# Fitting a helical minibinder to Enterocin A Immunity

How can a pair of helices hold a surface that mixes greasy side chains with charges and exposed backbone? Covering the nonpolar patches releases water, but polar groups buried along with them need new hydrogen-bond partners. This is the problem posed by our target, the Enterocin A Immunity protein of Lactobacillus.

Target sequence: MKREKPKTVLLAEINACLQEPISAKEKRIFLLAKRYLEKKKYLSAIVSSLQNALTPLAIREELSDGGKKIYRLLLDPKFPGKRRFGVGIMSLFRG

Starting binder, 83 residues: SEEEEERRRRRRRIRRLIKLAQLQYNKIKQIRQQLQQMEQAREEDDEDDEDAQEYYRSTLQQYRNLLRLYREILREIRRLRRQ

Here is the predicted structure of the unmutated complex.
Amino acid sequence: MKREKPKTVLLAEINACLQEPISAKEKRIFLLAKRYLEKKKYLSAIVSSLQNALTPLAIREELSDGGKKIYRLLLDPKFPGKRRFGVGIMSLFRG
Amino acid sequence: SEEEEERRRRRRRIRRLIKLAQLQYNKIKQIRQQLQQMEQAREEDDEDDEDAQEYYRSTLQQYRNLLRLYREILREIRRLRRQ
Repeated sequence: MKREKPKTVLLAEINACLQEPISAKEKRIFLLAKRYLEKKKYLSAIVSSLQNALTPLAIREELSDGGKKIYRLLLDPKFPGKRRFGVGIMSLFRG
Repeated sequence: SEEEEERRRRRRRIRRLIKLAQLQYNKIKQIRQQLQQMEQAREEDDEDDEDAQEYYRSTLQQYRNLLRLYREILREIRRLRRQ
């Protein structure tokens, strides 16, 4: 069974958000994050970059509905979930 | 009045920020637990796993970043309460 990867979930949410009315600031943030996801940057770095950019907007109440949805995903305790079999994939699950 | 409406607006903003801080705190707890599990695994036999090392460093950086952001939210709450 193939678990839905957290990068795929995040990219899908960003693509959906880009089709909604969002601010120019949000658009720049999400396009940059989309580029990082496509260039295979490490997920935790992408998430940190998004949290850095979006938290000030959340504090100032400047997030669109789409931006709020992405921001809540980043704060969801279930996201990104456990890595697929952890670091060193097969060695962690050999026991 | 306009002063009363301003006070109500500030109280709503404070309540929103408290909820945001609670969400951030819960995320920080989750990441701390992940770090503790990774630290235990490293002590047992993971020191040669480059992917484990990079994942740990990245998770540690995320933890530090979330703490900084959490403190920013708390600072804004304190600022609004002083008004």

All structures and binding outcomes here are computed, and none has been measured. Each mutant is made from the running best, initially the starting binder, and every replacement is in the binder.

## 1. R13Y and D49T

Does R13Y with D49T favor or disfavor binding?

Prediction: It strongly disfavors binding. R13, in the binder's first helix, hydrogen-bonds to the backbone of target I59, while binder loop residue D49 has no steady contact. The mutant cannot be placed reliably on the target. Tyrosine may fit poorly where a flexible cation sat, but either replacement could be responsible. Neither is kept.

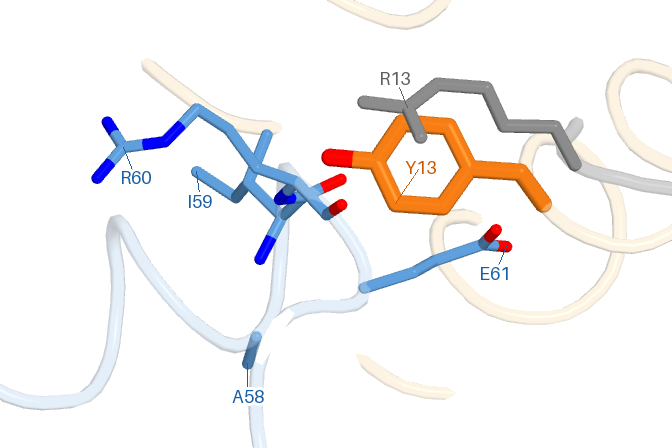
R13Y laid onto the earlier pose, with the old side chain gray, the new one orange and target A58, I59, R60 and E61 blue. Here and below, any dashes link polar atoms that lie close in one sampled model; the text counts only contacts that most of the models share.

## 2. I73T

Does the I73T mutant gain or lose affinity?

Prediction: It gains affinity. In the second helix, I73 rests against target T55 and I59, which the smaller, more polar threonine only grazes. The binder shifts, and its Q24 gains a hydrogen bond to target Y71 and packing against L75. Less bulk here may let the first helix settle more favorably. I73T joins the running best.

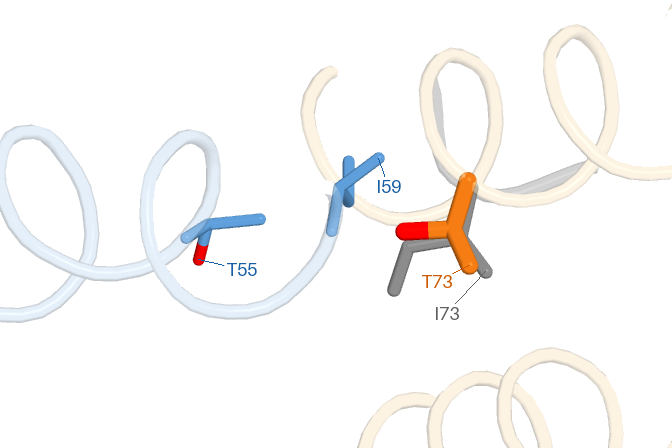
I73T beside target T55 and I59.

## 3. L23F

Does L23F make the binder stick better?

Prediction: No, it makes binding far worse. L23, in the first helix, only brushes target L75, and with phenylalanine no dependable binding arrangement emerges. A light contact need not mean room for a rigid aromatic ring, so crowding is a plausible cause. Leucine stays.

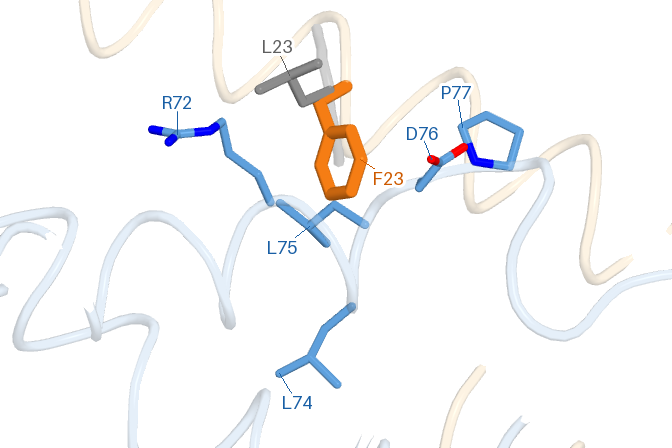
L23F laid onto the earlier pose, near target L74, L75, D76 and P77.

## 4. Q62R

Which binds more tightly, the Q62R mutant or the running best?

Prediction: The running best, by a wide margin. Q62, in the second helix, lies against target S48, whereas the mutant has no convincing placement. Arginine is longer and positively charged, so it may crowd this spot or be repelled by target K82 nearby. Glutamine stays.

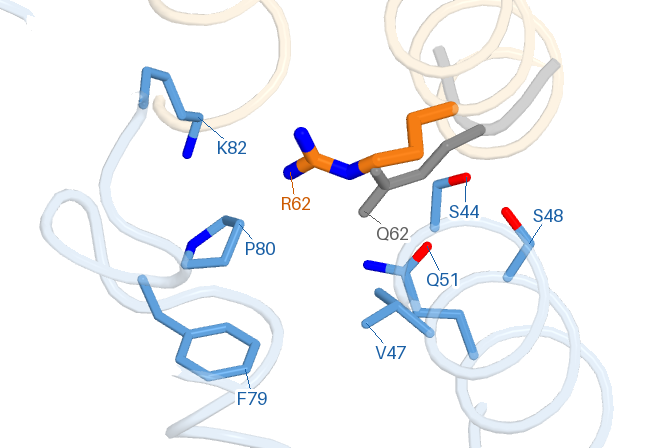
Q62R among target S44, V47, S48, Q51 and K82.

## 5. Q30A and Y55E

Does the mutant with Q30A and Y55E bind more tightly than the running best?

Prediction: Yes, it binds more tightly. In the first helix, A30 preserves glutamine's packing against target P77. In the second, E55 keeps tyrosine's contact with target Y42 but gives up its packing and hydrogen bond with R83. Binder K27 gains a hydrogen bond to the backbone of target L74. Smaller side chains may allow better seating, though neither replacement can be credited alone. Both are carried forward.

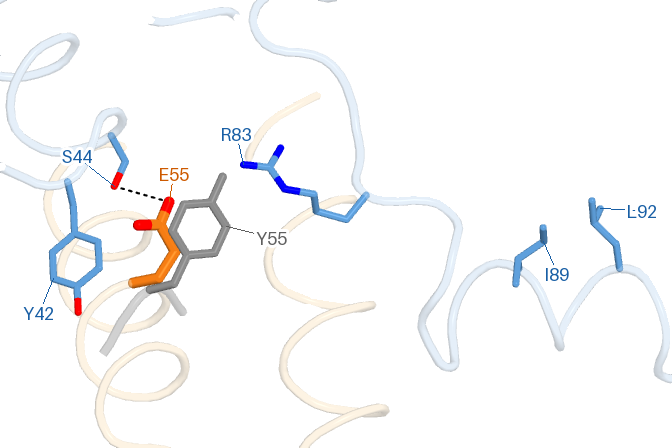
Y55E with target Y42, S44 and R83.

## 6. E44A and Q62E

If E44A and Q62E go into the binder, is the complex more or less stable?

Prediction: About equally stable. First-helix E44 packs against target V87, while alanine merely skims I89. E62 trades packing against target S48 for a salt bridge with R83, and binder Q34 engages target G81 and R83. However, binder Q24 loses its bond to target Y71, and binder D51 and E55 lose contacts with target Y42. Gains and losses seem to cancel, and the pair is dropped.

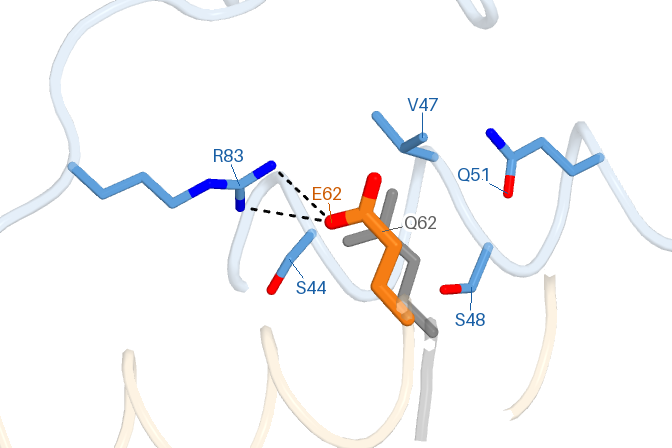
Q62E with target S48, Q51 and R83.

## 7. R13K

Does R13K favor or disfavor binding?

Prediction: It does neither. Arginine bonds to the backbone of target I59 and leans on E61. Lysine hardly reaches either, and the bond from binder Q24 to target Y71 also goes. Those contacts appear dispensable, at least while position 13 remains a flexible cation. The running best is unchanged.

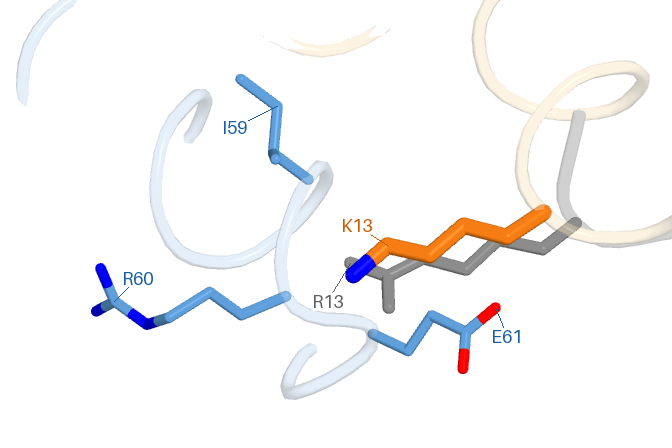
R13K near target I59, R60 and E61.

## 8. L17S and N26H

Does the mutant with L17S and N26H gain or lose affinity?

Prediction: It loses a great deal of affinity. Both positions lie in the first helix. L17 packs against target I59, which serine scarcely meets, while residue 26 grazes target P77 before and after. Binder E55 loses its packing against target Y42, although binder R16 and N65 gain contacts with target E61 and N52, respectively. Losing nonpolar bulk at 17 is the likelier cause, but N26H may contribute. Neither is kept.

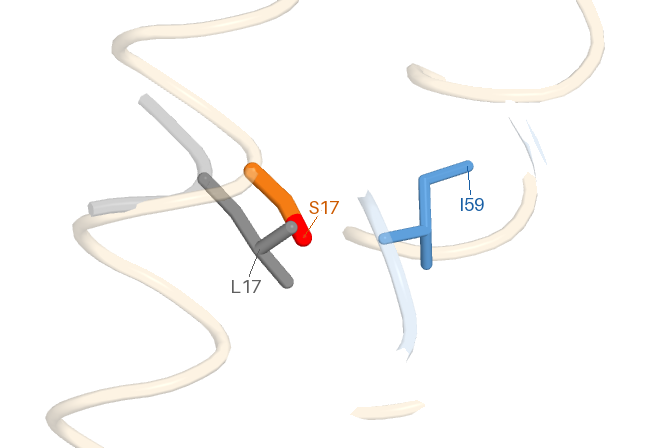
L17S beside target I59.

## 9. L17V and E50N

Do L17V and E50N make the binder stick better?

Prediction: No, binding stays roughly where it was. Valine loses leucine's steady contact with target I59, but binder L20 now packs against target A58 and I59, perhaps compensating. Residue 50, in the second helix, brushes target Y42 either way. The running best stands.

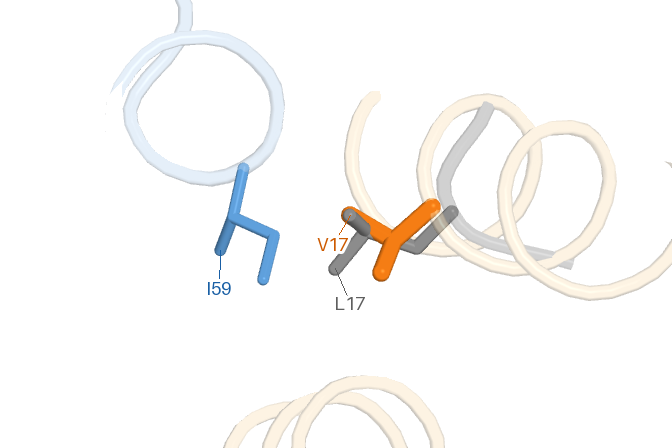
L17V beside target I59.

## 10. T59V and Y70R

Which binds more tightly, the mutant with T59V and Y70R or the running best?

Prediction: The mutant does. Both positions are in the second helix. Binder residue 59 only skims target S44 as either threonine or valine, and residue 70 has no lasting target contact in either form. The contacts do not explain the gain or show which replacement matters. Both enter the running best.

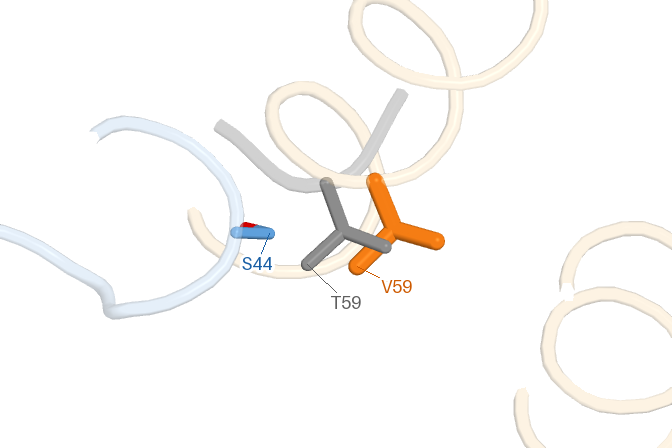
T59V beside target S44.

## 11. L17F and E55L

Does the mutant with L17F and E55L bind more tightly than the running best?

Prediction: No, binding is much weaker. Where L17 meets target I59, phenylalanine spreads across P56, I59 and R60. At binder position 55, leucine loses glutamate's contact with target Y42, and the binder sits in a different pose. The ring may gain local packing at the expense of the overall fit, though E55L could also be responsible. Both are dropped.

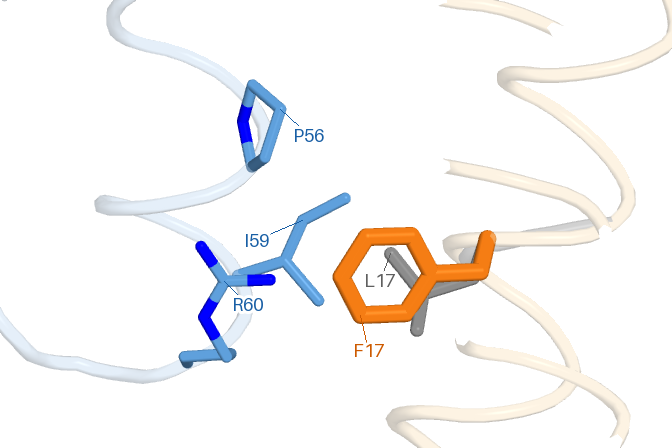
L17F with target P56, I59 and R60, the old binder laid onto the new pose.

## 12. R13K and E72L

If R13K and E72L go into the binder, is the complex more or less stable?

Prediction: About equally stable. Lysine keeps arginine's packing against target E61 but loses the bond to the I59 backbone. Second-helix residue 72 only grazes target I59 as glutamate or leucine, so the added nonpolar surface probably finds little to cover. Neither is adopted.

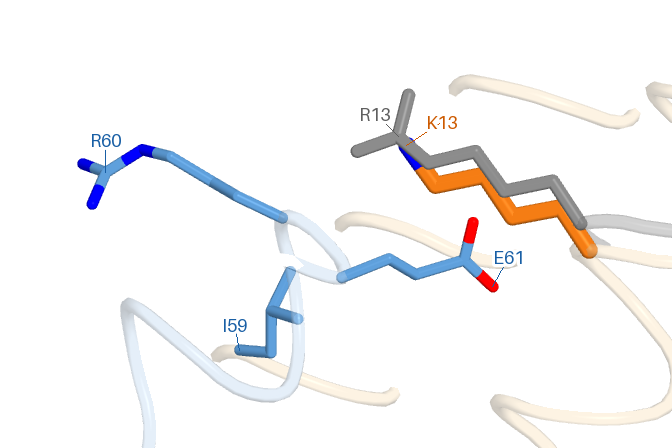
R13K with target I59, R60 and E61.

## 13. R13K and Q53E

Does R13K with Q53E favor or disfavor binding?

Prediction: It does neither. K13 again rests on target E61 without arginine's backbone bond. Second-helix residue 53 has no steady target partner before or after, which may be why its new charge is tolerated. Binder L66 loses its packing against target L75 at no evident net cost. The running best stands.

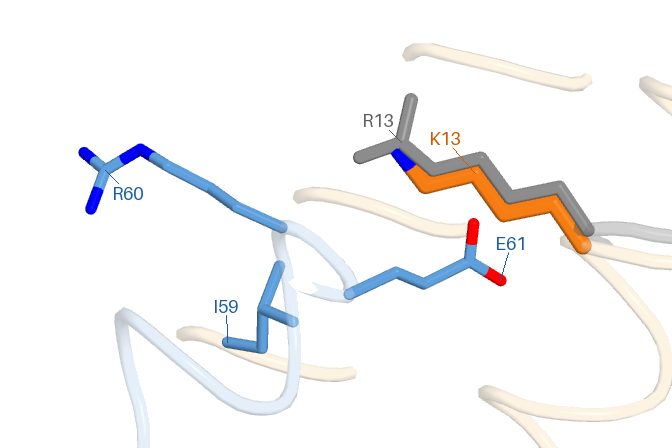
R13K alongside target I59, R60 and E61.

## 14. N26D and Y56R

Does the mutant with N26D and Y56R gain or lose affinity?

Prediction: Neither; affinity is about the same. Residue 26 still brushes target P77, and second-helix residue 56 makes no steady contact in either form, suggesting that both are peripheral. Binder E54 loses its hydrogen bond to target Y42, and binder L66 its packing against target L75. The pair is not kept.

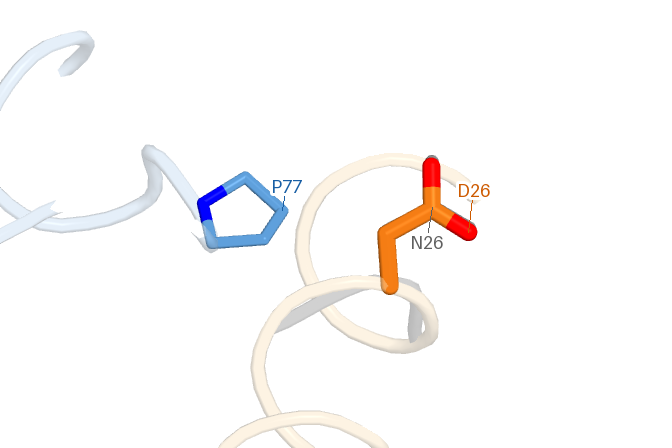
N26D beside target P77.

## 15. L17I and Q24H

Do L17I and Q24H make the binder stick better?

Prediction: No, binding is essentially unchanged. Isoleucine meets target I59 more lightly than leucine does. First-helix H24 retains glutamine's packing against target L75 and adds a hydrogen bond to Y71. Binder Q62 and L66 gain contacts with target Q51, while binder R13, E54 and L66 lose contacts with target E61, Y42 and L75, respectively. This looks like an even trade, and neither replacement is adopted.

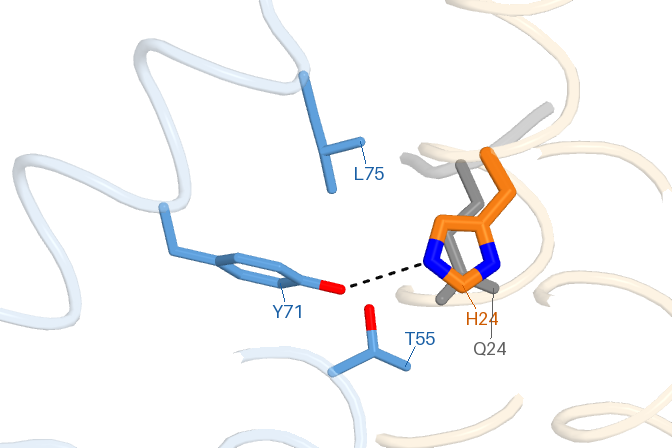
Q24H with target T55, Y71 and L75.

## 16. K19E

Which binds more tightly, the K19E mutant or the running best?

Prediction: Neither; they look equivalent. This first-helix position has no steady target contact as lysine or glutamate, which probably explains why reversing its charge matters so little. K19 stays.

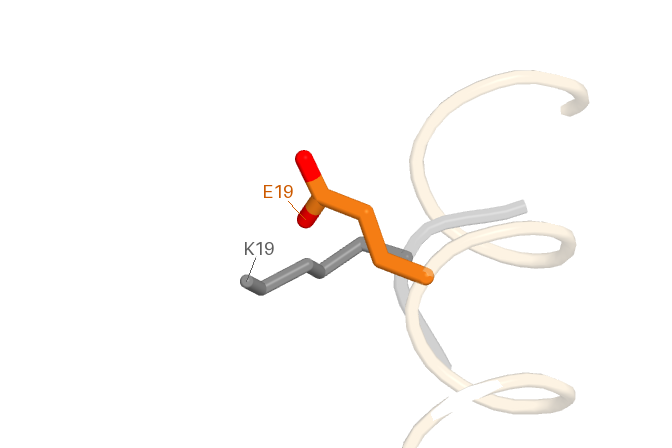
K19E, with no target residue close enough to be drawn.

## The overall best design

The best design carries Q30A, Y55E, T59V, Y70R and I73T. It is predicted to bind far better than the starting binder, with a confidently modelled interface.

Final sequence: SEEEEERRRRRRRIRRLIKLAQLQYNKIKAIRQQLQQMEQAREEDDEDDEDAQEEYRSVLQQYRNLLRLRRETLREIRRLRRQ

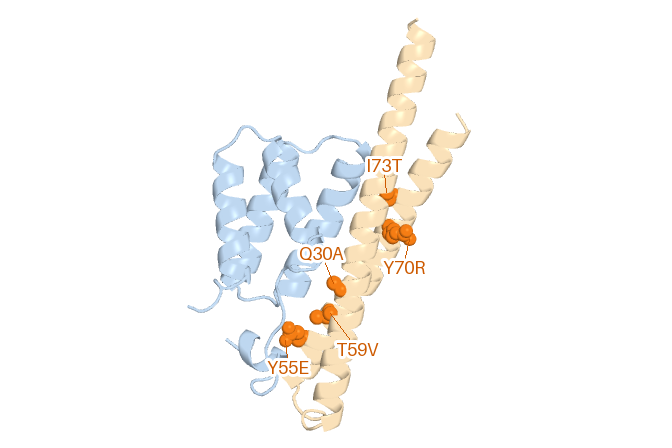
The final complex, with the target pale blue, the binder pale orange and side chains that differ from the start as orange spheres.

## What this target wants from a binder

On the first helix, the predictions favor cations and nonpolar packing. Binder R13 meets target I59 and E61, with lysine serving about as well, and binder R16 forms a salt bridge with target E61. Binder L17, L20, Q24 and A30 cover target I59, Y71, L75 and P77, respectively, while binder K27 bonds to the target backbone at L74, D76 and F79. Position 17 appears to suit a medium aliphatic side chain: leucine, valine or isoleucine.

On the second helix, the favored design sets polar D51, E54, E55 and S58 around target Y42, and Q62, N65 and R68 along target S48 and N52. Binder L66 packs against target L75, binder L69 against target Q51, N52 and T55, and binder E76 against target I59. Threonine is preferred to isoleucine at binder position 73. Many of these roles rest on modelled contacts alone.

The predictions argue against phenylalanine at binder position 23 and arginine at 62. With less certainty, because each comes paired with another replacement, they also discourage tyrosine at 13, serine or phenylalanine at 17, and leucine at 55.